The target is a Bet v I/Major latex protein domain-containing protein from Gossypium.

Target sequence: MGVVTYEFEVTSPVAPTRLFKAFVLEGLPFQYMKHMIGGHDENNLSYSYSLIEGGPLGDKLEKISYENQFVAAASGRSVCKSSIKFYTVGDYVITEDEIKALIQRSEVVYKAIEAFLLANPDACN

Starting nanobody, numbered sequentially along its chain: DVQLVESGGGLVQPGGSLRLSCAASGFDVTKEIMSWFRQAPGKEREFIGAILVSIMGFYYADSEKGRFTISRDNSKNTLYLQMNSLRPEDTAVYYCAADNLWGPFAFGDADYWGQGTLVTVSS

Folding the sequences together gives this model.
């Protein structure tokens, strides 16, 4: 089993505590997931989750783990730092295009949550 | 089993408007992301925008600059794409997609695709 790690960041005008509340405490993007958030830390505004079956795993991957942290930036904004670990089957090597697609998909989810929070100023305060 | 059926395509003049529909059916699948894509002749499939269904959160590709609007009618389980100020370069087959994955899209493909509906913008 091989493990490949990839890191990326998403910036947001939404405060880090609001994003943490939306993603972790309210669990908005995870309402119908088969797999749960593995753990979180309210002091560091960090959380993790894993996919161990279905969808993107196919027969190439045993597991995908995500580790995320929301960090404060200037003017009340956030940087959402993400680390993805791919647990590969056999000698499979993940391509650059596959990694970019997963990162793009993560960005879609983050930006959809951001758009919701901007449209609903009372949510997750 | 999820089934997606697009409709509303056709011939429209430049500057015109068109509304596409994507009817979804399937009782065994909870959809978290629904998306619109398009593919022009000889081109790669292009992402237009998506909705995170559980919260009605919308995200659009930067290239659309507000000409296209995604909406959803939960009572009819239907996704819409409103297209305004159409140009000849918008000519493409438009696809609806749904993703049951437990997270973001992976490997550039969704779990379910419709058959597509052709939009032709020509005078």
């Amino acid at each position: 089993m091989g493990v490949v790690t990839y890191e990326f960041e998403v910036t947001s005008p939404v405060a880090p505590t609001r994003l943490f509340k939306a993603f972790v405490l309210e669990g908005l993007p995870f309402q119908y997931m088969k797999h749960m958030i593995g753990g979180h830390d309210e002091n560091n505004l960090s959380y993790s989750y894993s996919l161990i079956e279905g969808g993107p795993l196919g027969d190439k991957l045993e597991k995908i783990s995500y580790e995320n942290q929301f960090v404060a930036a200037a003017s009340g904004r956030s940087v959402c730092k993400s680390s993805i670990k791919f647990y590969t089957v056999g000698d499979y090597v993940i391509t650059e295009d596959e990694i970019k697609a997963l990162i793009q998909r993560s960005e879609v989810v983050y930006k959809a949550i951001e758009a919701f929070l901007l449209a609903n100023p009372d949510a997750c305060n | 089993d999820v089934q997606l059926v697009e409709s509303g395509g056709g011939l429209v003049q430049p500057g015109g408007s068109l509304r596409l529909s994507c009817a979804a059916s399937g009782f065994d699948v909870t959809k978290e992301i629904m998306s619109w894509f398009r593919q022009a002749p000889g081109k790669e499939r292009e992402f237009i925008g998506a909705i995170l269904v559980s919260i009605m959160g919308f995200y659009y590709a930067d290239s659309e600059k507000g000409r296209f609007t995604i909406s959803r009618d939960n009572s009819k389980n239907t996704l819409y794409l409103q297209m305004n100020s159409l140009r000849p370069e918008d000519t493409a087959v438009y696809y609806c997609a749904a993703d049951n994955l437990w997270g973001p899209f992976a490997f550039g493909d969704a779990d379910y695709w419709g058959q597509g509906t052709l939009v032709t913008v020509s005078s």

All structures and binding outcomes here are computed predictions, not measurements.

The first mutant, E32R+I55L, was predicted to be a weaker binder than the starting design. In the binder, Glu32 of CDR1 had made no consistent contact, while Ile55 of CDR2 had rested against target Leu28, Ile113 and Phe116. The mutant could not be placed reliably, so neither the charge reversal nor the altered branching could be singled out. The starting design was kept.

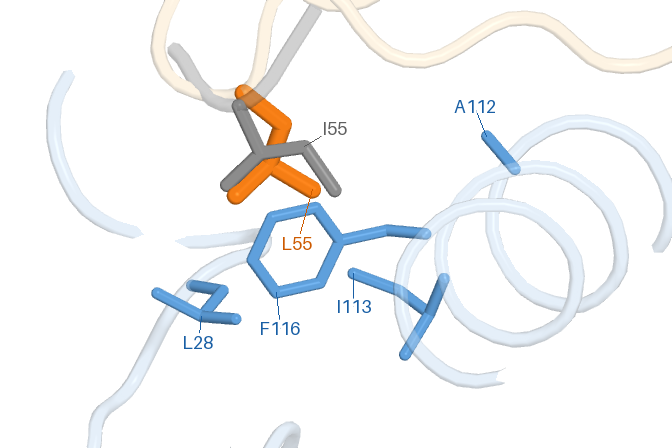
I55L, with the old side chain in gray, the new one in orange, and target Leu28, Ala112, Ile113 and Phe116 in blue. Each close-up shows one of several predicted models, with close polar atoms joined by dashes; the text follows the consensus of the predictions, so the two can differ.

In silico, the affinity of L52I+F58A improved over the starting design. In CDR2, Ile52 sat against target Ala112 and Ile113 as leucine had, and Ala58 only grazed that helix, like the phenylalanine before it. A few contacts elsewhere were lost, including binder Ile55 with target Ile113, so the contacts did not explain the gain. Both substitutions were carried forward.

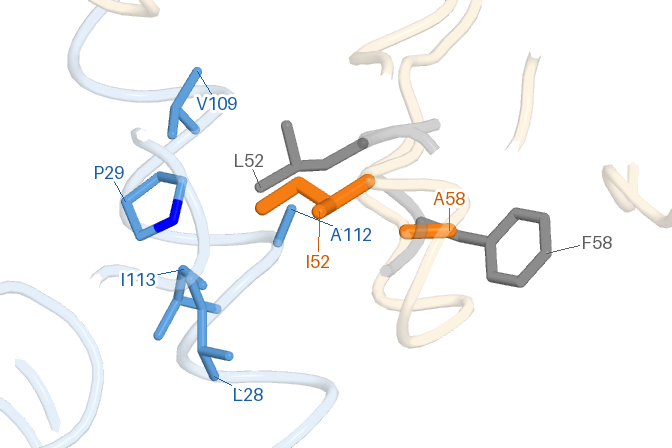
L52I+F58A with target Leu28, Pro29, Val109, Ala112 and Ile113.

With A58E+W102V+P104Q, the modelled complex weakened relative to the best design so far. In CDR3, Trp102 had covered target Gly54, Gly55 and Pro56, and Pro104 had met target Phe30 and Val109. Their replacements made only glancing contacts, binder Glu58 stayed peripheral, and the pose shifted. Losing two rings that packed against the target was a plausible cause.

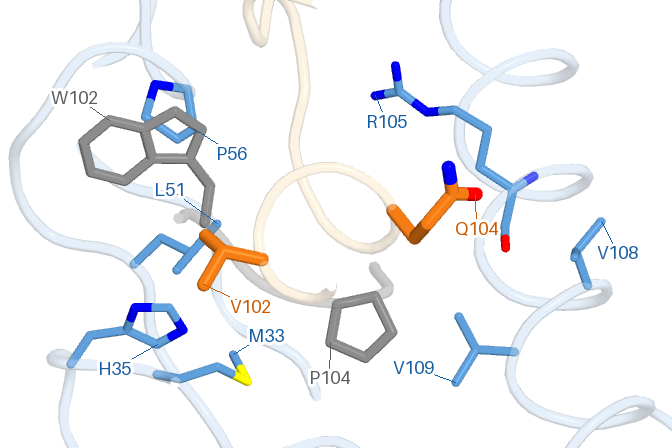
W102V and P104Q with target Met33, Pro56, Arg105 and Val109.

The K31N+W102E+F107L mutant was predicted to bind about as well as the best design so far. Binder Asn31 hydrogen-bonded to target Tyr32, which lysine had only brushed, and Glu102 lay against target Tyr32 and Pro56. Binder Leu107 kept the phenylalanine's contact with target Phe86 and exchanged Glu98 for Leu61 and Ile94. These contacts, with new backbone hydrogen bonds to target Arg105, may have offset the loss of the tryptophan. The substitutions were not kept.

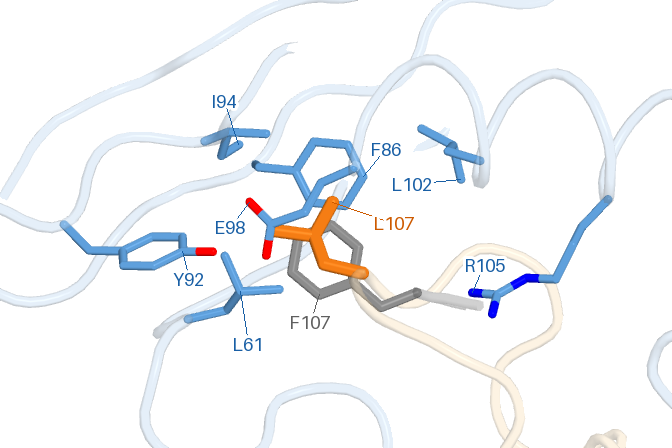
F107L with target Leu61, Phe86, Ile94 and Glu98.

For A50V, computed affinity improved over the best design so far. Ala50 in CDR2 had scarcely reached target Val108, whereas valine packed against it. The two added methyl groups probably filled a small hydrophobic gap beside the target helix. Val50 was carried forward with Ile52 and Ala58.

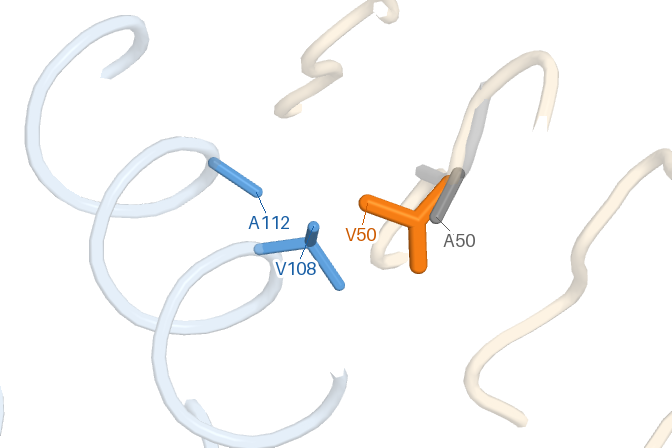
A50V with target Val108 and Ala112.

Owing to G57Y+Y59R+D99L, the predicted complex weakened greatly. Binder Tyr59 had lain across target Val108, Lys111 and Ala112, while Gly57 had skimmed target Ala112 and Phe116, and Asp99 had by then only a slight contact with target Arg105. No dependable pose emerged. Replacing an aromatic ring with a positive charge beside a target lysine may have hurt, but the three effects could not be separated.

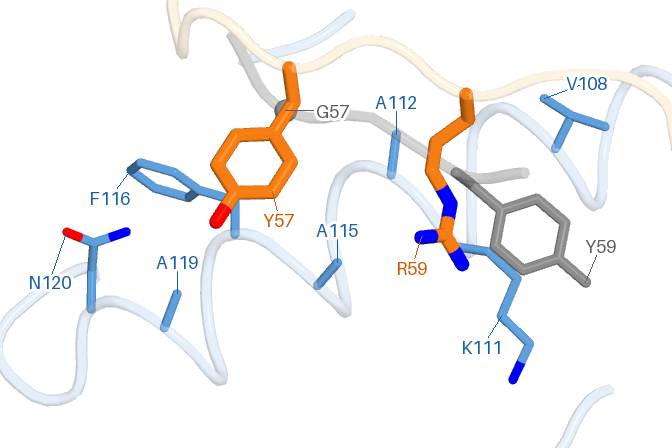
G57Y and Y59R with target Val108, Lys111, Ala112 and Phe116.

The G103Y+F105G+A106G mutant was predicted to be a stronger binder than the best design so far. In CDR3, Gly103 and Phe105 had lacked steady contacts, and Ala106 had only grazed target Glu98. In a shifted pose, Tyr103 nestled among target Leu51, Pro56, Ile64, Leu102 and Arg105, a largely hydrophobic site suited to an aromatic ring. Binder Gly105 made a backbone hydrogen bond to target Glu98, while Gly106 had no regular partner.

Binder Trp102 now lay along target Ala101, Gln104 and Arg105, although Phe107 lost target Leu61. The glycines may have let the loop bend to seat the tyrosine, but no substitution was tested alone. All three were carried forward.

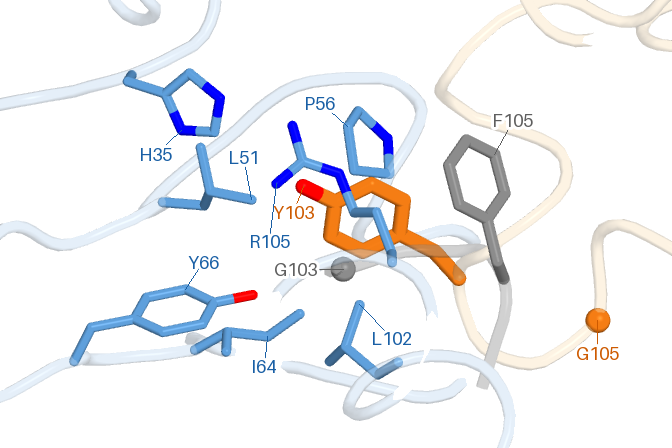
G103Y and F105G, with the old binder laid onto the new pose, near target Leu51, Pro56, Ile64, Leu102 and Arg105.

In silico, the affinity of N100R declined relative to the best design so far. Asn100 in CDR3 had lightly touched target Lys34, Gly55 and Pro56, whereas arginine only brushed target Tyr32. The pose shifted, and binder Trp102 left its helical site for target Pro29 and Phe30. A long, positive side chain near target Lys34 may have unsettled the loop.

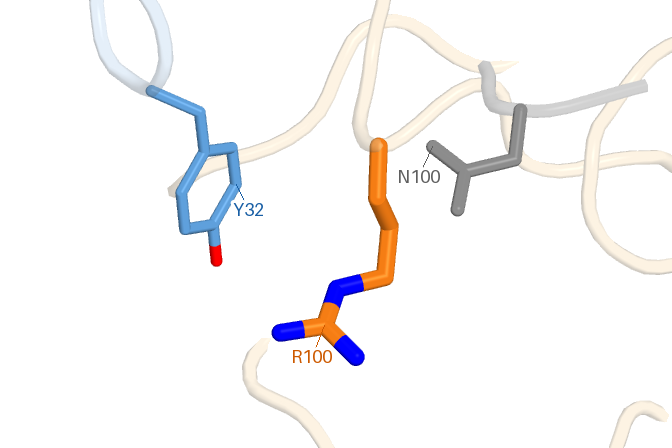
N100R and target Tyr32, with the old binder laid onto the new pose.

With S54K+G57Y, the modelled complex weakened sharply. Both small CDR2 residues had made only marginal contacts. Lys54 now met target Leu28 and hydrogen-bonded to the backbone of target Glu26, while Tyr57 bonded to the backbone of target Ala115 and leaned on it and Phe116. These contacts belonged to a different pose, however, suggesting that the larger side chains did not fit the earlier arrangement.

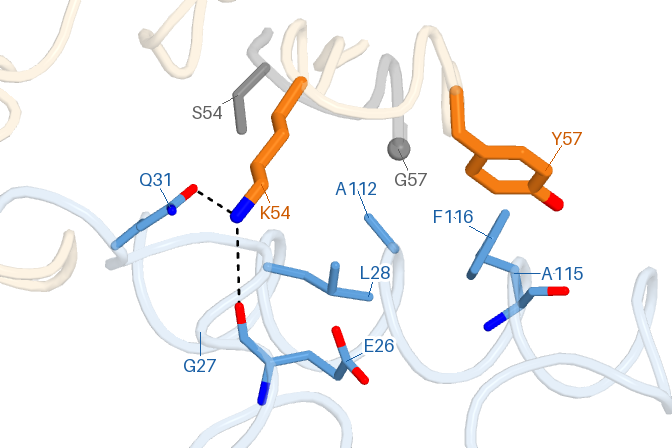
S54K+G57Y with target Glu26, Leu28, Ala115 and Phe116.

The K31R+Y59P+F107H mutant was predicted to be a far weaker binder than the best design so far. Binder Lys31 had rested on target Tyr32, Tyr59 on target Val108, Lys111 and Ala112, and Phe107 on target Ala101. Proline would remove the broad tyrosine face and could distort the CDR2 backbone, but with three substitutions and no trustworthy pose, that remained conjecture.

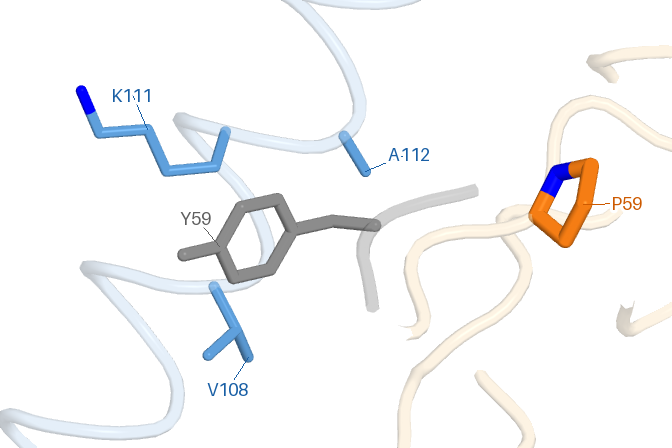
Y59P, laid onto the earlier design's pose, with target Val108, Lys111 and Ala112.

For I52F+P104H, computed affinity fell far below that of the best design so far. Binder Ile52 had fitted against target Ala112 and Ile113, and Pro104 against target Leu61, Ile94 and Glu98. The mutant's placement was uncertain. Phenylalanine may have been too bulky for the helix face, or histidine may have undone a turn that proline had held.

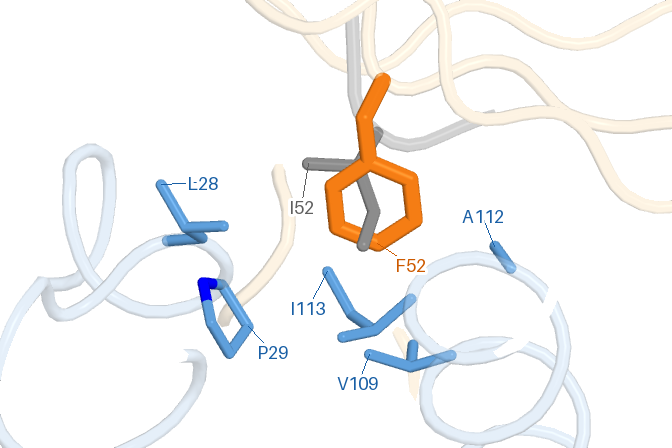
I52F with target Leu28, Val109, Ala112 and Ile113.

Owing to S54G+Y112W, the predicted complex became much weaker. Binder Ser54 had only skimmed target Leu28 and Gln31, and binder Tyr112, at the end of CDR3, had hardly reached target Gly55. Such slight contacts did not account for so large a loss, and the mutant gave no reliable pose to inspect.

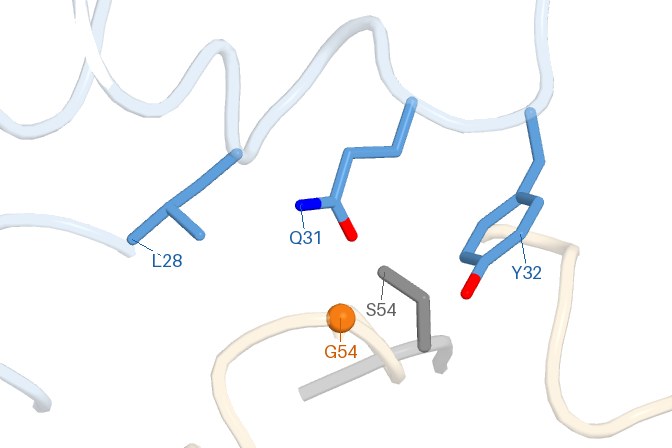
S54G with target Leu28, Gln31 and Tyr32.

The K31G+I33L mutant was predicted to bind far more weakly than the best design so far. In CDR1, Lys31 and Ile33 had both pressed against target Tyr32. Gly31 barely reached that ring, and Leu33 kept only the contact with target Val109. The pose shifted and binder Trp102 left its helical site, suggesting that the hold on target Tyr32 had helped orient the whole nanobody.

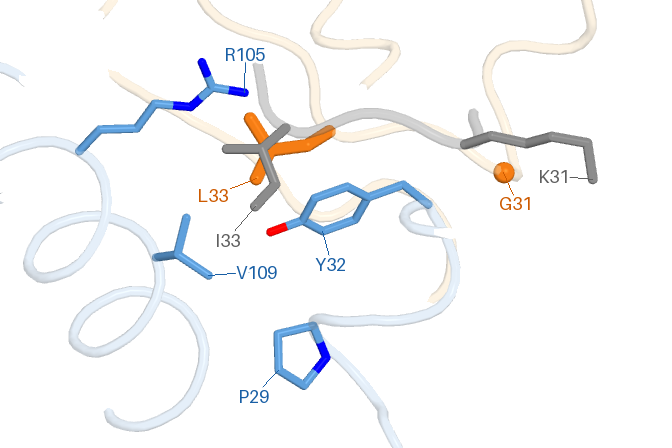
K31G+I33L with target Pro29, Tyr32, Arg105 and Val109.

In silico, the affinity of D99I declined steeply relative to the best design so far. Asp99 in CDR3 had formed salt bridges with target Lys34 and Arg105. Isoleucine could form neither and merely grazed the arginine, while binder Trp102 moved to target Met33 in a shifted pose. As a single substitution, this pointed to the value of a negative charge between the two basic residues.

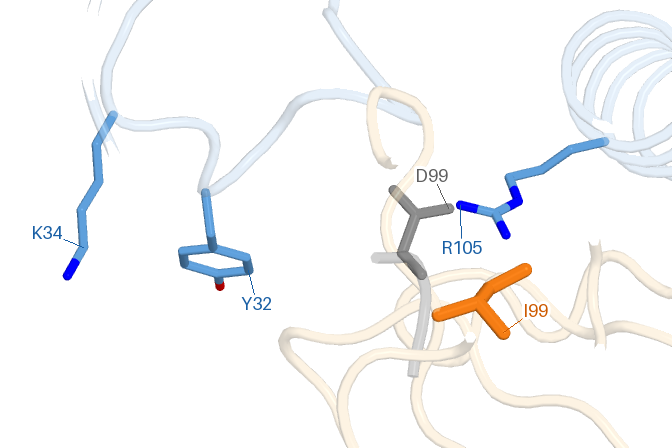
D99I with target Tyr32, Lys34 and Arg105.

With V50L, the modelled complex weakened greatly. Leucine retained valine's contact with target Val108 and added Val109, but the pose shifted. Binder Asp99 lost its salt bridge to target Arg105, and Trp102 lost target Ala101 and Gln104. Position 50 appeared to have a narrow size preference, with alanine too short to pack and leucine large enough to displace contacts elsewhere.

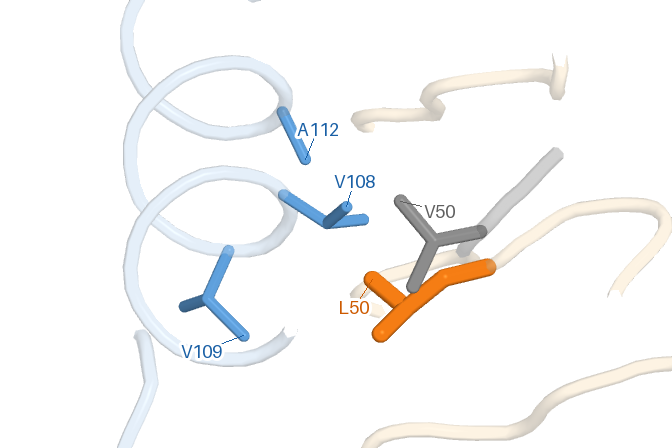
V50L with target Val108, Val109 and Ala112.

The V50A+D99Y+A110P mutant was predicted to be a much weaker binder than the best design so far. In a different pose, binder Ala50 again scarcely reached target Val108, and Tyr99 replaced the salt bridges with a faint touch on target Arg105. Binder position 110 had no steady contact before or after. The loss was consistent with the earlier single substitutions at positions 50 and 99, though proline may also have altered the loop.

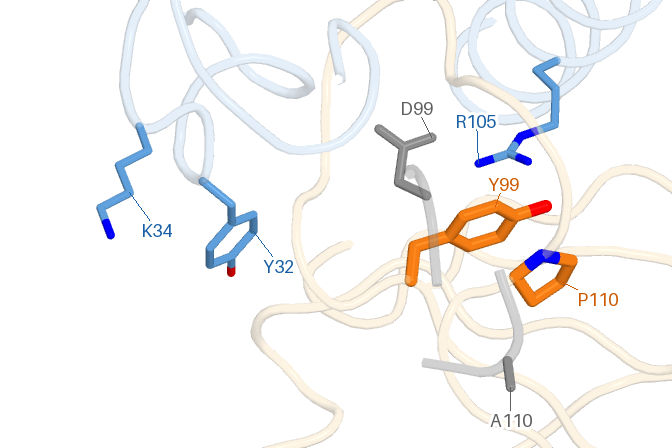
D99Y and A110P with target Tyr32, Lys34 and Arg105.

For I52V+P104T, computed affinity declined relative to the best design so far. The shorter binder Val52 only brushed target Ala112 and Ile113, where isoleucine had packed. Thr104 gave up proline's place against target Leu61, Ile94 and Glu98 for a slight contact with target Gly55. The pose shifted, and binder Trp102 and Tyr103 both lost contacts. Looser packing at either substituted site could have contributed.

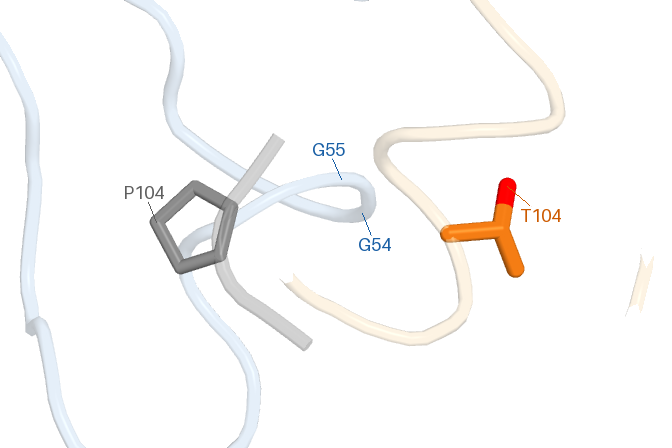
P104T with target Gly54 and Gly55, the old binder laid onto the new pose.

Owing to D99E, the predicted complex weakened. Glutamate kept the salt bridge to target Arg105 and added packing and a backbone hydrogen bond there, but no longer paired with target Lys34. The pose shifted, again drawing binder Trp102 from its helical site. The loss was smaller than with isoleucine, suggesting that the charge helped but that aspartate's shorter reach also mattered.

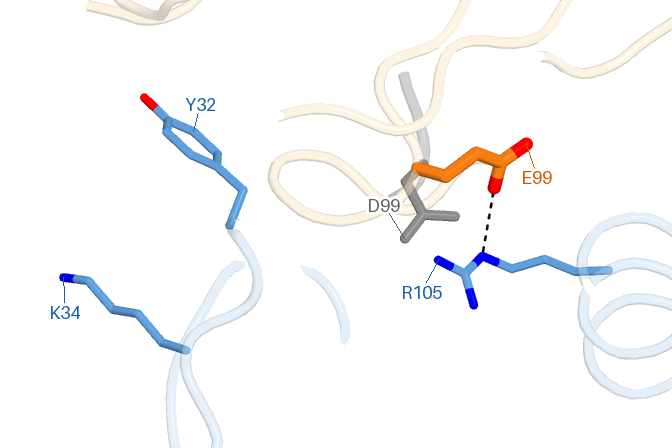
D99E with target Tyr32, Lys34 and Arg105.

The best design overall carried A50V+L52I+F58A+G103Y+F105G+A106G. It was predicted to bind far better than the starting nanobody, and its interface was modelled with confidence.

Final sequence: DVQLVESGGGLVQPGGSLRLSCAASGFDVTKEIMSWFRQAPGKEREFIGVIIVSIMGAYYADSEKGRFTISRDNSKNTLYLQMNSLRPEDTAVYYCAADNLWYPGGFGDADYWGQGTLVTVSS

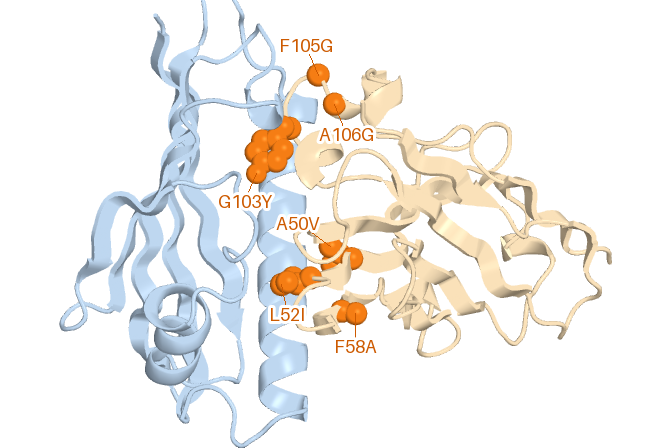
The whole final complex, with the target in pale blue, the binder in pale orange, and side chains that differ from the start as orange spheres.

The predictions favored closely sized hydrophobic side chains along the target helix from Val108 to Phe116. On the binder, Val50 and framework Phe47 met target Val108, Ile52 met target Ala112 and Ile113, Ile55 met target Leu28 and Phe116, and Tyr59 laid its ring along the helix. In CDR1, Lys31 and Ile33 held target Tyr32.

In CDR3, they favored a short acid, Asp99, between target Lys34 and Arg105, and an aromatic Tyr103 in the hydrophobic site around target Leu51, Ile64 and Leu102, introduced together with glycines at binder positions 105 and 106. Binder Pro104 covered target Leu61 and Ile94, and Trp102 lay along target Ala101, Gln104 and Arg105, a placement that many lower-ranked mutants lost.

The predictions disfavored a neutral or longer residue at binder position 99, alanine or leucine at 50, and arginine at 100. Combinations that enlarged binder Gly57, resized Ile52, or replaced Ser54, Tyr59 or Pro104 also fared poorly, though those effects were not isolated. New local contacts were generally a poor trade when they displaced the final CDR3 arrangement.